Researcher: The target is a DUF86 domain-containing protein from Bacteria, and the sequence may be only one domain of it. The binder is a nanobody of 117 residues. Both chains are numbered straight through from their first residue, so these are not standard antibody numbers.

Target sequence: MAEHHLTLLLEMLGLLERYRRTISRADMDTDREAWLKVKAALEVSAQCAIDLAMELVARRRLGSPQTYRETFGMLARAGILEAGLARELEGWAGLRNVLVHLYTTLDLDRVHAALGETAALRSFHALAARELLHHRP
Starting nanobody, the first baseline: QVQLVESGGGLVQPGGSLRLSCAASRSISDVIYAGWYRQAPGKERESVASHYIPDHTYYADSVKGRFTISRDNAKNTVYLQMNSLKPEDTAVYYCTTFSLADSRFSWGQGTQVTVSS

Predicted starting complex, target first:
């Protein structure tokens, strides 16, 4: 349900900002727990964005996406997302795909940098909240 | 649980300004999201302004350039500066926050803003 995913994405945005301030790039090499925190928070953040996008597609009756990445493109073609924001969110879907595969070699510089590159997730949360929550209960 | 109390509403002429305050019952240092919503009689509640940590803001198109959300952690207060007010801004304004520690939204009781000649 939309409210759950909106709440979880906010939690993850809070954790991403905390980890940006408290977990150094060097910690990623030497502290397995720190690495797992960053990986999990990024992965869950991206998944929440994908799930919200799928809810928007369903609510607007835009069709059936074949991939997570395609979901954001559908929203852009429908005028719900600006094209630039959609491209950034497609990048988050790509990052999520890399993060979920345990045997994939990870570029830790890129993974750590993602902690500071969350503006698209914030923009999308604001949009999704407006589009999916019309009334205060 | 955080309790929120809005103040600063009232009657103002078109073109005037008001500053709304949202006082929190405890520290807002762990608040990752704050927002202002409004609801006019007979209309749906709508988002007006949003603030995400560390300092990213978003506004409804109808208020962009006229309203500014801000927060002062030392005073445990979230603000909405409203300039160039129009009759269509007439509504009850509600403050909301989302705290990472609580993982939930808190809402105020609202403050009335009336813009009328």
């Amino acid at each position: 349900m939309a409210e759950h995913h909106l709440t979880l994405l906010l939690e993850m945005l809070g954790l991403l900002e905390r980890y940006r301030r408290t977990i150094s790039r060097a910690d990623m090499d030497t502290d397995r727990e720190a690495w797992l925190k960053v990986k999990a928070a990024l992965e869950v953040s991206a998944q929440c964005a994908i799930d919200l996008a799928m809810e928007l597609v369903a609510r607007r009756r835009l069709g059936s996406p074949q991939t997570y990445r395609e979901t954001f493109g559908m929203l852009a073609r429908a005028g719900i997302l600006e094209a630039g924001l959609a491209r950034e969110l497609e990048g988050w879907a790509g990052l999520r795909n890399v993060l979920v595969h345990l045997y994939t070699t990870l570029d830790l510089d890129r993974v750590h940098a993602a902690l500071g590159e969350t503006a698209a997730l914030r923009s999308f949360h604001a949009l999704a909240a407006r589009e999916l929550l019309h009334h205060r209960p | 649980q955080v309790q929120l109390v809005e103040s600063g509403g009232g009657l103002v002429q078109p073109g005037g300004s008001l500053r709304l305050s949202c006082a929190a019952s405890r520290s807002i240092s762990d608040v990752i999201y704050a927002g202002w919503y409004r609801q006019a009689p007979g209309k749906e509640r709508e988002s007006v302004a949003s603030h995400y940590i560390p300092d990213h803001t978003y506004y409804a198109d109808s208020v962009k350039g006229r309203f500014t959300i801000s927060r002062d952690n030392a005073k445990n207060t979230v603000y909405l500066q409203m300039n160039s007010l129009k009759p269509e801004d007439t509504a009850v304004y509600y403050c909301t926050t989302f705290s990472l520690a609580d993982s939930r939204f808190s809402w105020g009781q609202g403050t009335q803003v009336t813009v009328s000649s």

What does the site look like?

Modeller: It is mostly helical. One stretch, from Thr7 to Arg18, offers greasy Leu10 and Leu13 beside acidic Glu11 and Glu17. Another, from Arg122 to Arg130, mixes basic Arg122 and Arg130 with Ser123, His125 and Ala126. The chain's last residues, His134 to Pro137, form a loop alongside. Everything here, structures and binding outcomes alike, is estimated by computer from predicted interfaces; nothing has been measured.

Researcher: Round one is F98L + S103N, both in CDR3. In the baseline, Phe98 lies against the target's Thr7, Leu10 and Glu11, and Ser103 hydrogen-bonds to Glu11. Is the nanobody a worse binder after this pair than the baseline is?

Modeller: Yes, it is predicted to bind worse, so the baseline stays. The model gives no dependable placement for the variant, so there are no new contacts to read. Losing the aromatic ring may matter, but the pair can't be separated here.

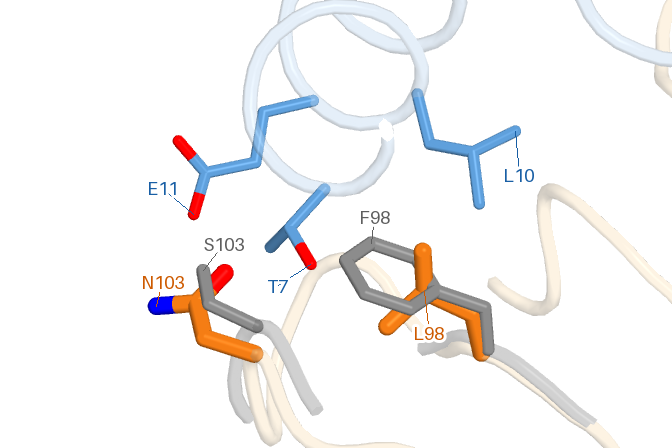
F98L + S103N laid onto the baseline's pose, with old side chains gray, new ones orange, and the target's Thr7, Leu10 and Glu11 blue. In every panel, a dashed line is a polar contact in that particular model; the text follows the consensus of the predictions, so the two can differ.

Researcher: Next, F98A alone, which trims that same Phe98 to a methyl group. Real talk, is it bad news for binding?

Modeller: Yes, predicted binding suffers badly, and the baseline is unchanged. Again no trustworthy complex emerges. Alanine is far smaller than phenylalanine, so the likely loss is greasy surface against Leu10 and its neighbors.

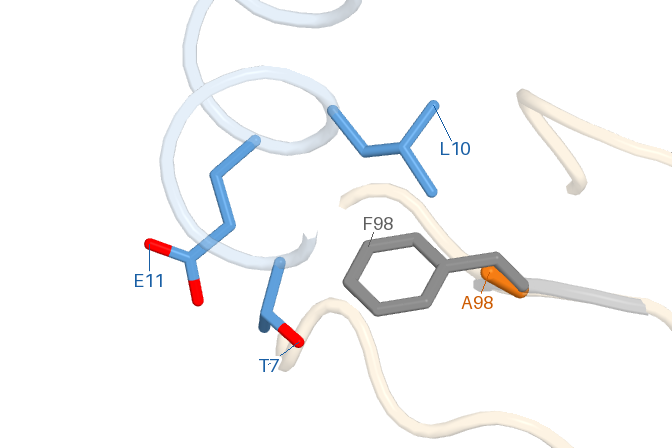
F98A laid onto the baseline's pose, with the target's Thr7, Leu10 and Glu11.

Researcher: Now S103L, also alone. Ser103 is the CDR3 residue hydrogen-bonded to the target's Glu11. What does the replacement do to the strength of the complex?

Modeller: It weakens it greatly, by prediction, and the baseline holds. The variant has no reliable pose. Leucine's side chain can't hydrogen-bond, so it probably leaves charged Glu11 facing a greasy group.

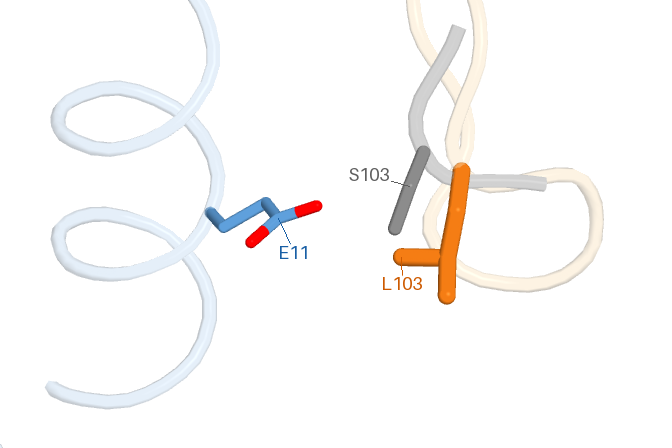
S103L laid onto the baseline's pose, with the target's Glu11.

Researcher: L100I is a subtle one. Leu100, in CDR3, rests on the target's Glu11 and Gly14. I'm tempted to drop it from the panel. Would that mean missing a better binder?

Modeller: No, drop it; predicted binding declines sharply, and the baseline remains. The interface can't be placed with confidence. Both side chains are greasy and equal in size, so the branching may matter, though no contacts are available to show it.

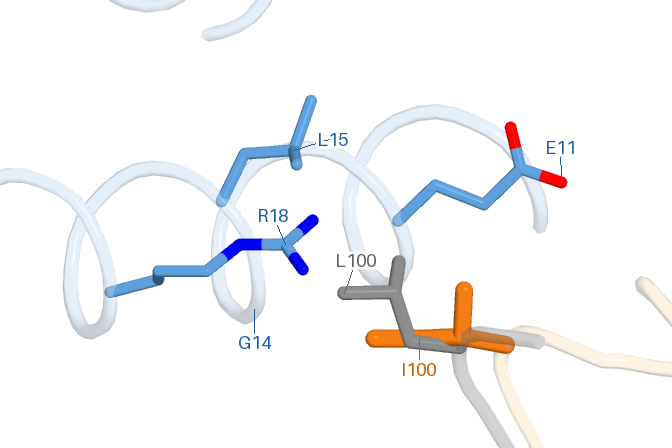
L100I in close-up, with the target's Glu11, Gly14, Leu15 and Arg18.

Researcher: This round joins H56R in CDR2 with F98I in CDR3. His56 touches the target's Arg122; Phe98 still covers Thr7, Leu10 and Glu11. Would the double variant outcompete the baseline for the target?

Modeller: Plausibly not; it is predicted to lose by a wide margin, and the baseline stands. No firm pose appears. Arginine would bring positive charge towards Arg122, and isoleucine lacks the ring, but the round can't divide the blame.

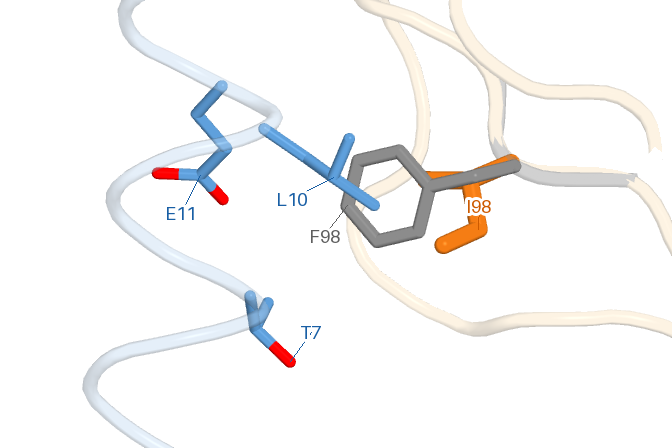
The F98I part of the pair laid onto the baseline's pose, with the target's Thr7, Leu10 and Glu11.

Researcher: Y58D, in CDR2. Tyr58 does a lot: it touches the target's Arg122, Ser123 and Ala126, and hydrogen-bonds to Ser123, including its backbone. Is the nanobody a worse binder after this replacement?

Modeller: No, it is predicted to bind far better, and Y58D joins the baseline. Asp58 keeps Ala126 and forms a salt bridge with the target's Arg130, while the binder's His56 gains a hydrogen bond to Ser123. The likely gain is negative charge meeting a basic patch.

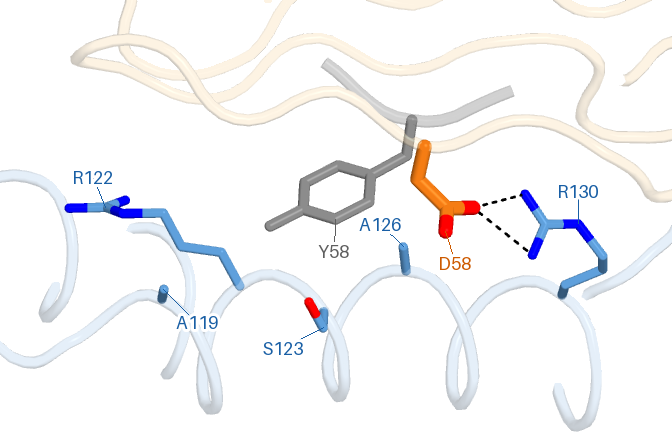
Y58D in close-up, with the target's Ala119, Arg122, Ser123, Ala126 and Arg130.

Researcher: On that new baseline comes F105V, late in CDR3. Phe105 touches the target's Leu10 and Pro137. Real talk, is it bad news for binding?

Modeller: No, good news: predicted binding rises, and F105V is carried forward. Val105 keeps Pro137 but gives up Leu10. Elsewhere, Ile32 trades Leu10 for Leu13, Tyr33 reaches Pro137 and Tyr37 reaches His135. Perhaps the smaller side chain makes room for its neighbors to meet the target's tail.

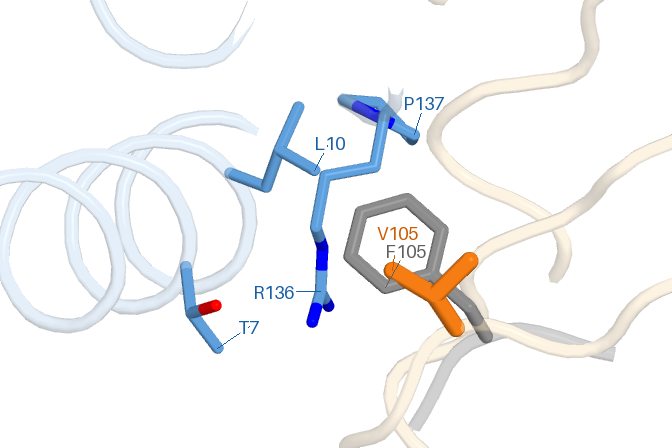
F105V in close-up, with the target's Thr7, Leu10, Arg136 and Pro137.

Researcher: D55G + D58Q takes two acids out of CDR2. Asp55 only grazes the target's Arg122, while Asp58 touches Ala126 and holds the salt bridge to Arg130. What does the pair do to the strength of the complex?

Modeller: It is predicted to weaken it severely, so the baseline keeps both acids. No dependable pose is left. Neither glycine nor glutamine carries a charge, so lost attraction to the arginines is the natural suspect, with the two positions' shares unknown.

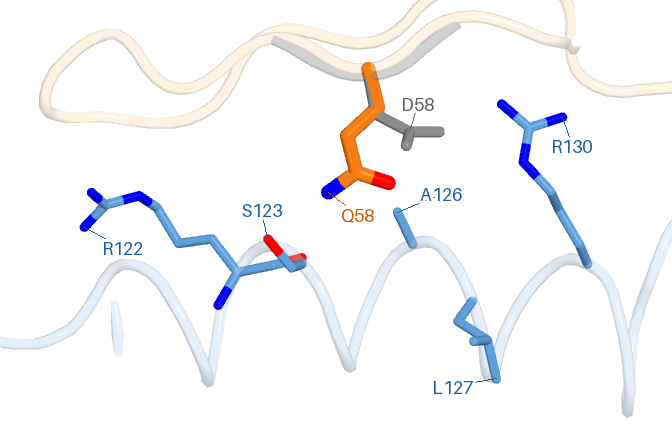
The D58Q part of the pair laid onto the baseline's pose, with the target's Arg122, Ser123, Ala126, Leu127 and Arg130.

Researcher: Back to CDR3 with F98Y, which keeps the ring and adds a hydroxyl. Phe98 still sits on Thr7, Leu10 and Glu11. I'm tempted to drop this one. Would that mean missing a better binder?

Modeller: No, drop it; predicted binding falls steeply, and the baseline is kept. Tyr98 touches the same three residues, yet Ile32 moves from Leu13 back to Leu10, and Tyr33 and Tyr37 lose Pro137 and His135. Arg45 picks up Arg136. The added polar group may suit this greasy spot poorly, but the contacts don't explain so large a drop.

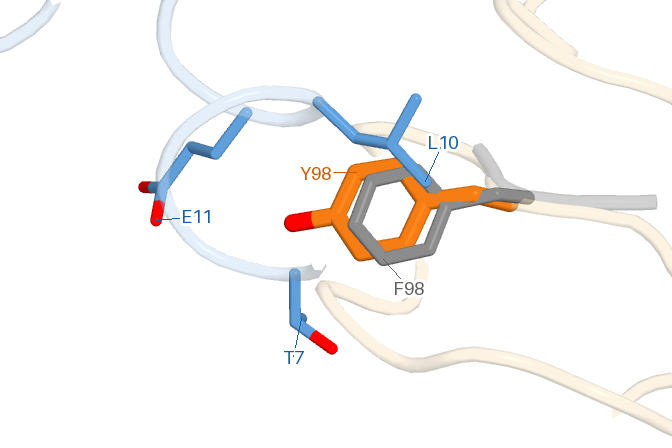
F98Y in close-up, with the target's Thr7, Leu10 and Glu11.

Researcher: Y52I + D58N, both in CDR2. Tyr52 touches the target's Leu10, Arg122, His125 and Ala126, with hydrogen bonds to His125 and the backbone of Ala126. Asp58 has its salt bridge to Arg130. Would this variant outcompete the baseline for the target?

Modeller: Plausibly not; a heavy loss is predicted, and the baseline stays put. The nanobody is now modelled on a different part of the target: Ile52 meets Glu43, Val44 and Gln47, while Asn58 touches Val100 and hydrogen-bonds to Arg96. Isoleucine can't replace tyrosine's hydrogen bonds and asparagine has no charge, so together they may loosen the hold on the original site.

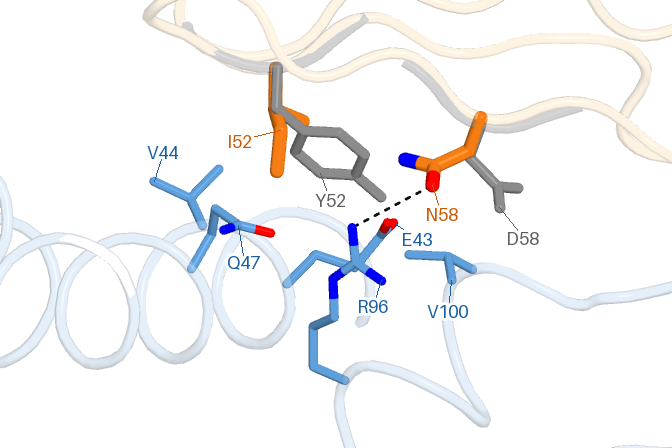
Y52I + D58N in its new pose with the old binder laid on, and the target's Glu43, Val44, Gln47, Arg96 and Val100.

Researcher: H56W puts a large ring in CDR2. His56 now touches Arg122 and Ser123 and hydrogen-bonds to Ser123. Is the nanobody a worse binder after it than the baseline is?

Modeller: Yes, much worse by prediction, and His56 remains in the baseline. Trp56 adds Ala126 to its contacts but loses the hydrogen bond. At the target's tail, Val105 leaves Pro137 and Tyr37 drops its hydrogen bond to the backbone of Arg136. Tryptophan's bulk may be the trouble.

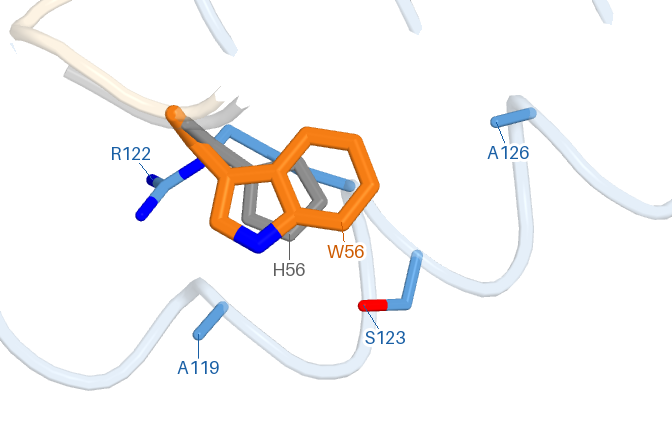
H56W in close-up, with the target's Ala119, Arg122, Ser123 and Ala126.

Researcher: I32Y, in CDR1. Ile32 rests on the target's Leu13 and Gly14. Real talk, is it bad news for binding?

Modeller: Yes, predicted binding suffers, and the baseline is unaltered. Tyr32 actually adds Leu10, and Leu100 reaches Leu15 and Arg18. But Tyr33 loses Pro137, and Tyr37 loses both His135 and its hydrogen bond to the backbone of Arg136. A larger, more polar side chain may be a poor fit among leucines.

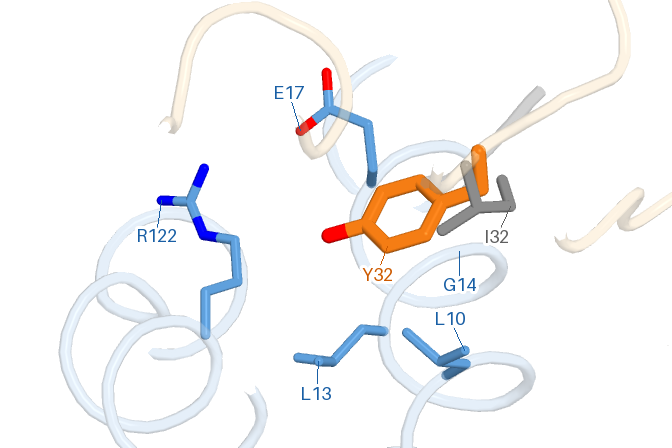
I32Y in close-up, with the target's Leu10, Leu13, Gly14, Glu17 and Arg122.

Researcher: P54G, in CDR2, where Pro54 leans on the target's Glu17. What does it do to the strength of the complex?

Modeller: Nothing notable is predicted, so it isn't carried forward. Gly54 leaves Glu17 and just brushes Arg122. Tyr33 and Tyr37 lose their tail contacts, and Arg45 comes near Arg136, a like charge. The contacts look poorer than the even result, and nothing here settles why.

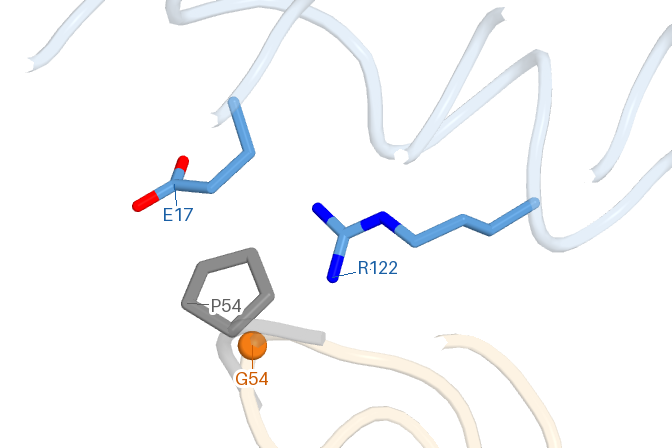
P54G in close-up, with the target's Glu17 and Arg122.

Researcher: F98L returns, this time alone and on the improved baseline. Phe98 still covers Thr7, Leu10 and Glu11. I'm tempted to drop it. Would that mean missing a better binder?

Modeller: No, drop it; a large decline is predicted, and Phe98 stays. The whole pose shifts. Leu98 keeps Leu10 and Glu11 but not Thr7, and Ile32, Tyr33 and Tyr37 lose Leu13, Pro137 and His135. Leucine is greasy, so the missing ring is the likelier fault.

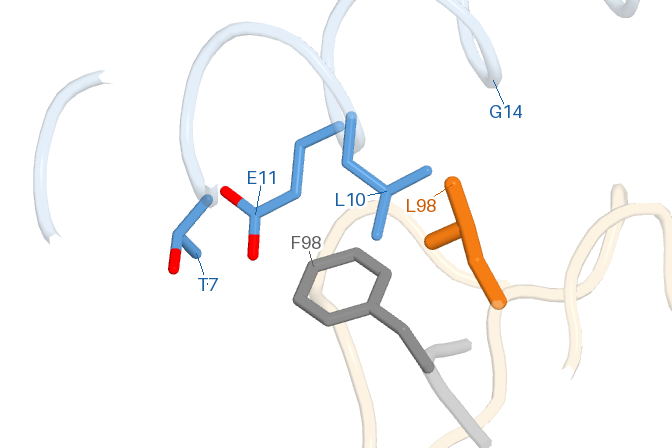
F98L in close-up, with the target's Thr7, Leu10, Glu11 and Gly14.

Researcher: F98H offers a ring of another kind against the same three residues. Would it outcompete the baseline for the target?

Modeller: Plausibly not; it is predicted to lose, and the baseline carries on. The pose shifts again. His98 keeps Leu10 and Glu11 without Thr7, and Tyr33 and Tyr37 lose their tail contacts, although Glu46 gains a hydrogen bond to His134. Histidine's ring is more polar, which probably suits Leu10 less.

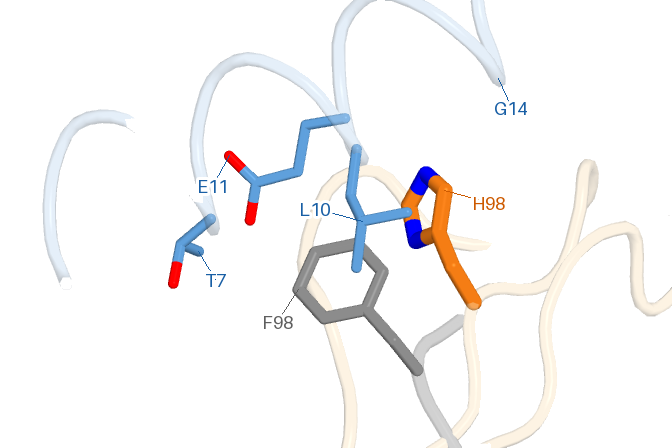
F98H in close-up, with the target's Thr7, Leu10, Glu11 and Gly14.

Researcher: I53T, in CDR2. Ile53 lies against the target's Glu17. Is the nanobody a worse binder with threonine there?

Modeller: Yes, it is predicted to bind worse, and Ile53 is retained. Thr53 leaves Glu17 for a faint touch on Arg122, and Ile32, Tyr33 and Tyr37 lose Leu13, Pro137 and His135. Threonine is smaller and more polar, so it may simply cover less.

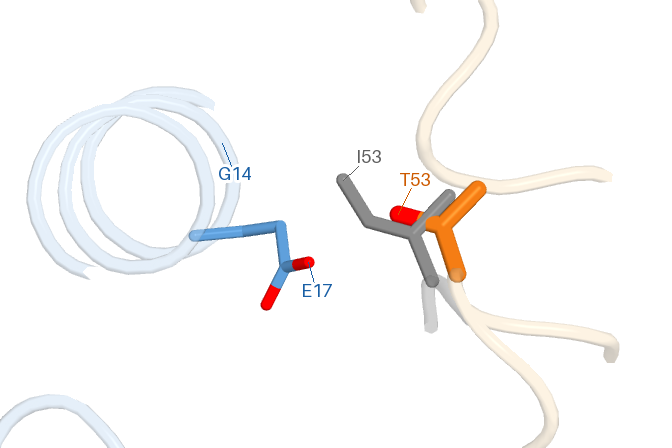
I53T in close-up, with the target's Gly14 and Glu17.

Researcher: I32V + H56F pairs CDR1 with CDR2. Ile32 touches Leu13 and Gly14; His56 touches Arg122 and Ser123, with its hydrogen bond to Ser123. Real talk, is the pair bad news for binding?

Modeller: No, good news: predicted binding rises, and both replacements enter the baseline. Val32 and Phe56 touch the same residues as before, minus the hydrogen bond to Ser123. Both new side chains are nonpolar, which may help, but the contacts don't explain the gain or say which replacement earns it.

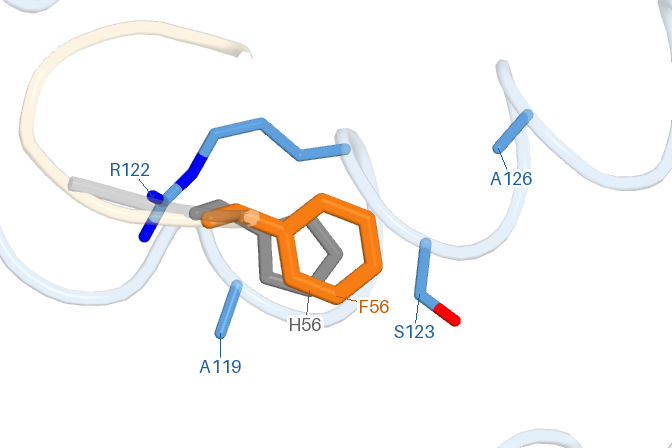
The H56F part of the pair in close-up, with the target's Ala119, Arg122, Ser123 and Ala126.

Researcher: So which design ends up best overall?

Modeller: This last one, carrying I32V, H56F, Y58D and F105V. It is predicted to bind far better than the starting nanobody.

Best design: QVQLVESGGGLVQPGGSLRLSCAASRSISDVVYAGWYRQAPGKERESVASHYIPDFTDYADSVKGRFTISRDNAKNTVYLQMNSLKPEDTAVYYCTTFSLADSRVSWGQGTQVTVSS

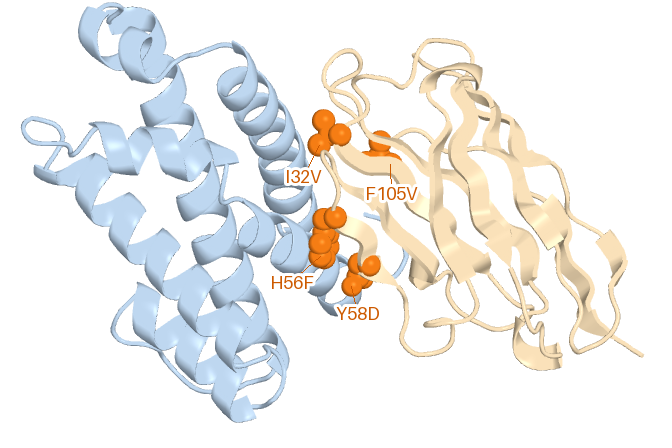
The whole final complex, target pale blue and nanobody pale orange, with the side chains that differ from the start as orange spheres.

Researcher: What does this target want from a binder, then?

Modeller: The predictions favor a plain, nonpolar aromatic ring at 98, against Thr7, Leu10 and Glu11. Leucine, alanine, tyrosine and histidine all lose there on their own, and isoleucine loses in a pair. Nearby, they favor leucine at 100 over isoleucine, and serine at 103 over leucine, though Ser103's bond to Glu11 is not among the final contacts.

Facing the basic patch, they favor acid at 58, where aspartate bridges to Arg130. Uncharged glutamine and asparagine lose there, but only alongside other replacements. Asp55 pairs with Arg122 in the final model, yet it is never tested alone. Tyr52 looks valuable for its contacts and hydrogen bonds, with the same caution.

Position 53 favors greasy isoleucine over threonine, while 54 tolerates glycine. At 32, tyrosine is best avoided; at 56, so is tryptophan. Valine and phenylalanine do well at those two positions, but only as a pair. Small, nonpolar valine at 105 beats phenylalanine and meets Pro137, beside Tyr33 and Tyr37 on the target's tail. Those tail contacts often vanish in weaker variants, but they also vanish in the neutral P54G, so they are a clue rather than a rule.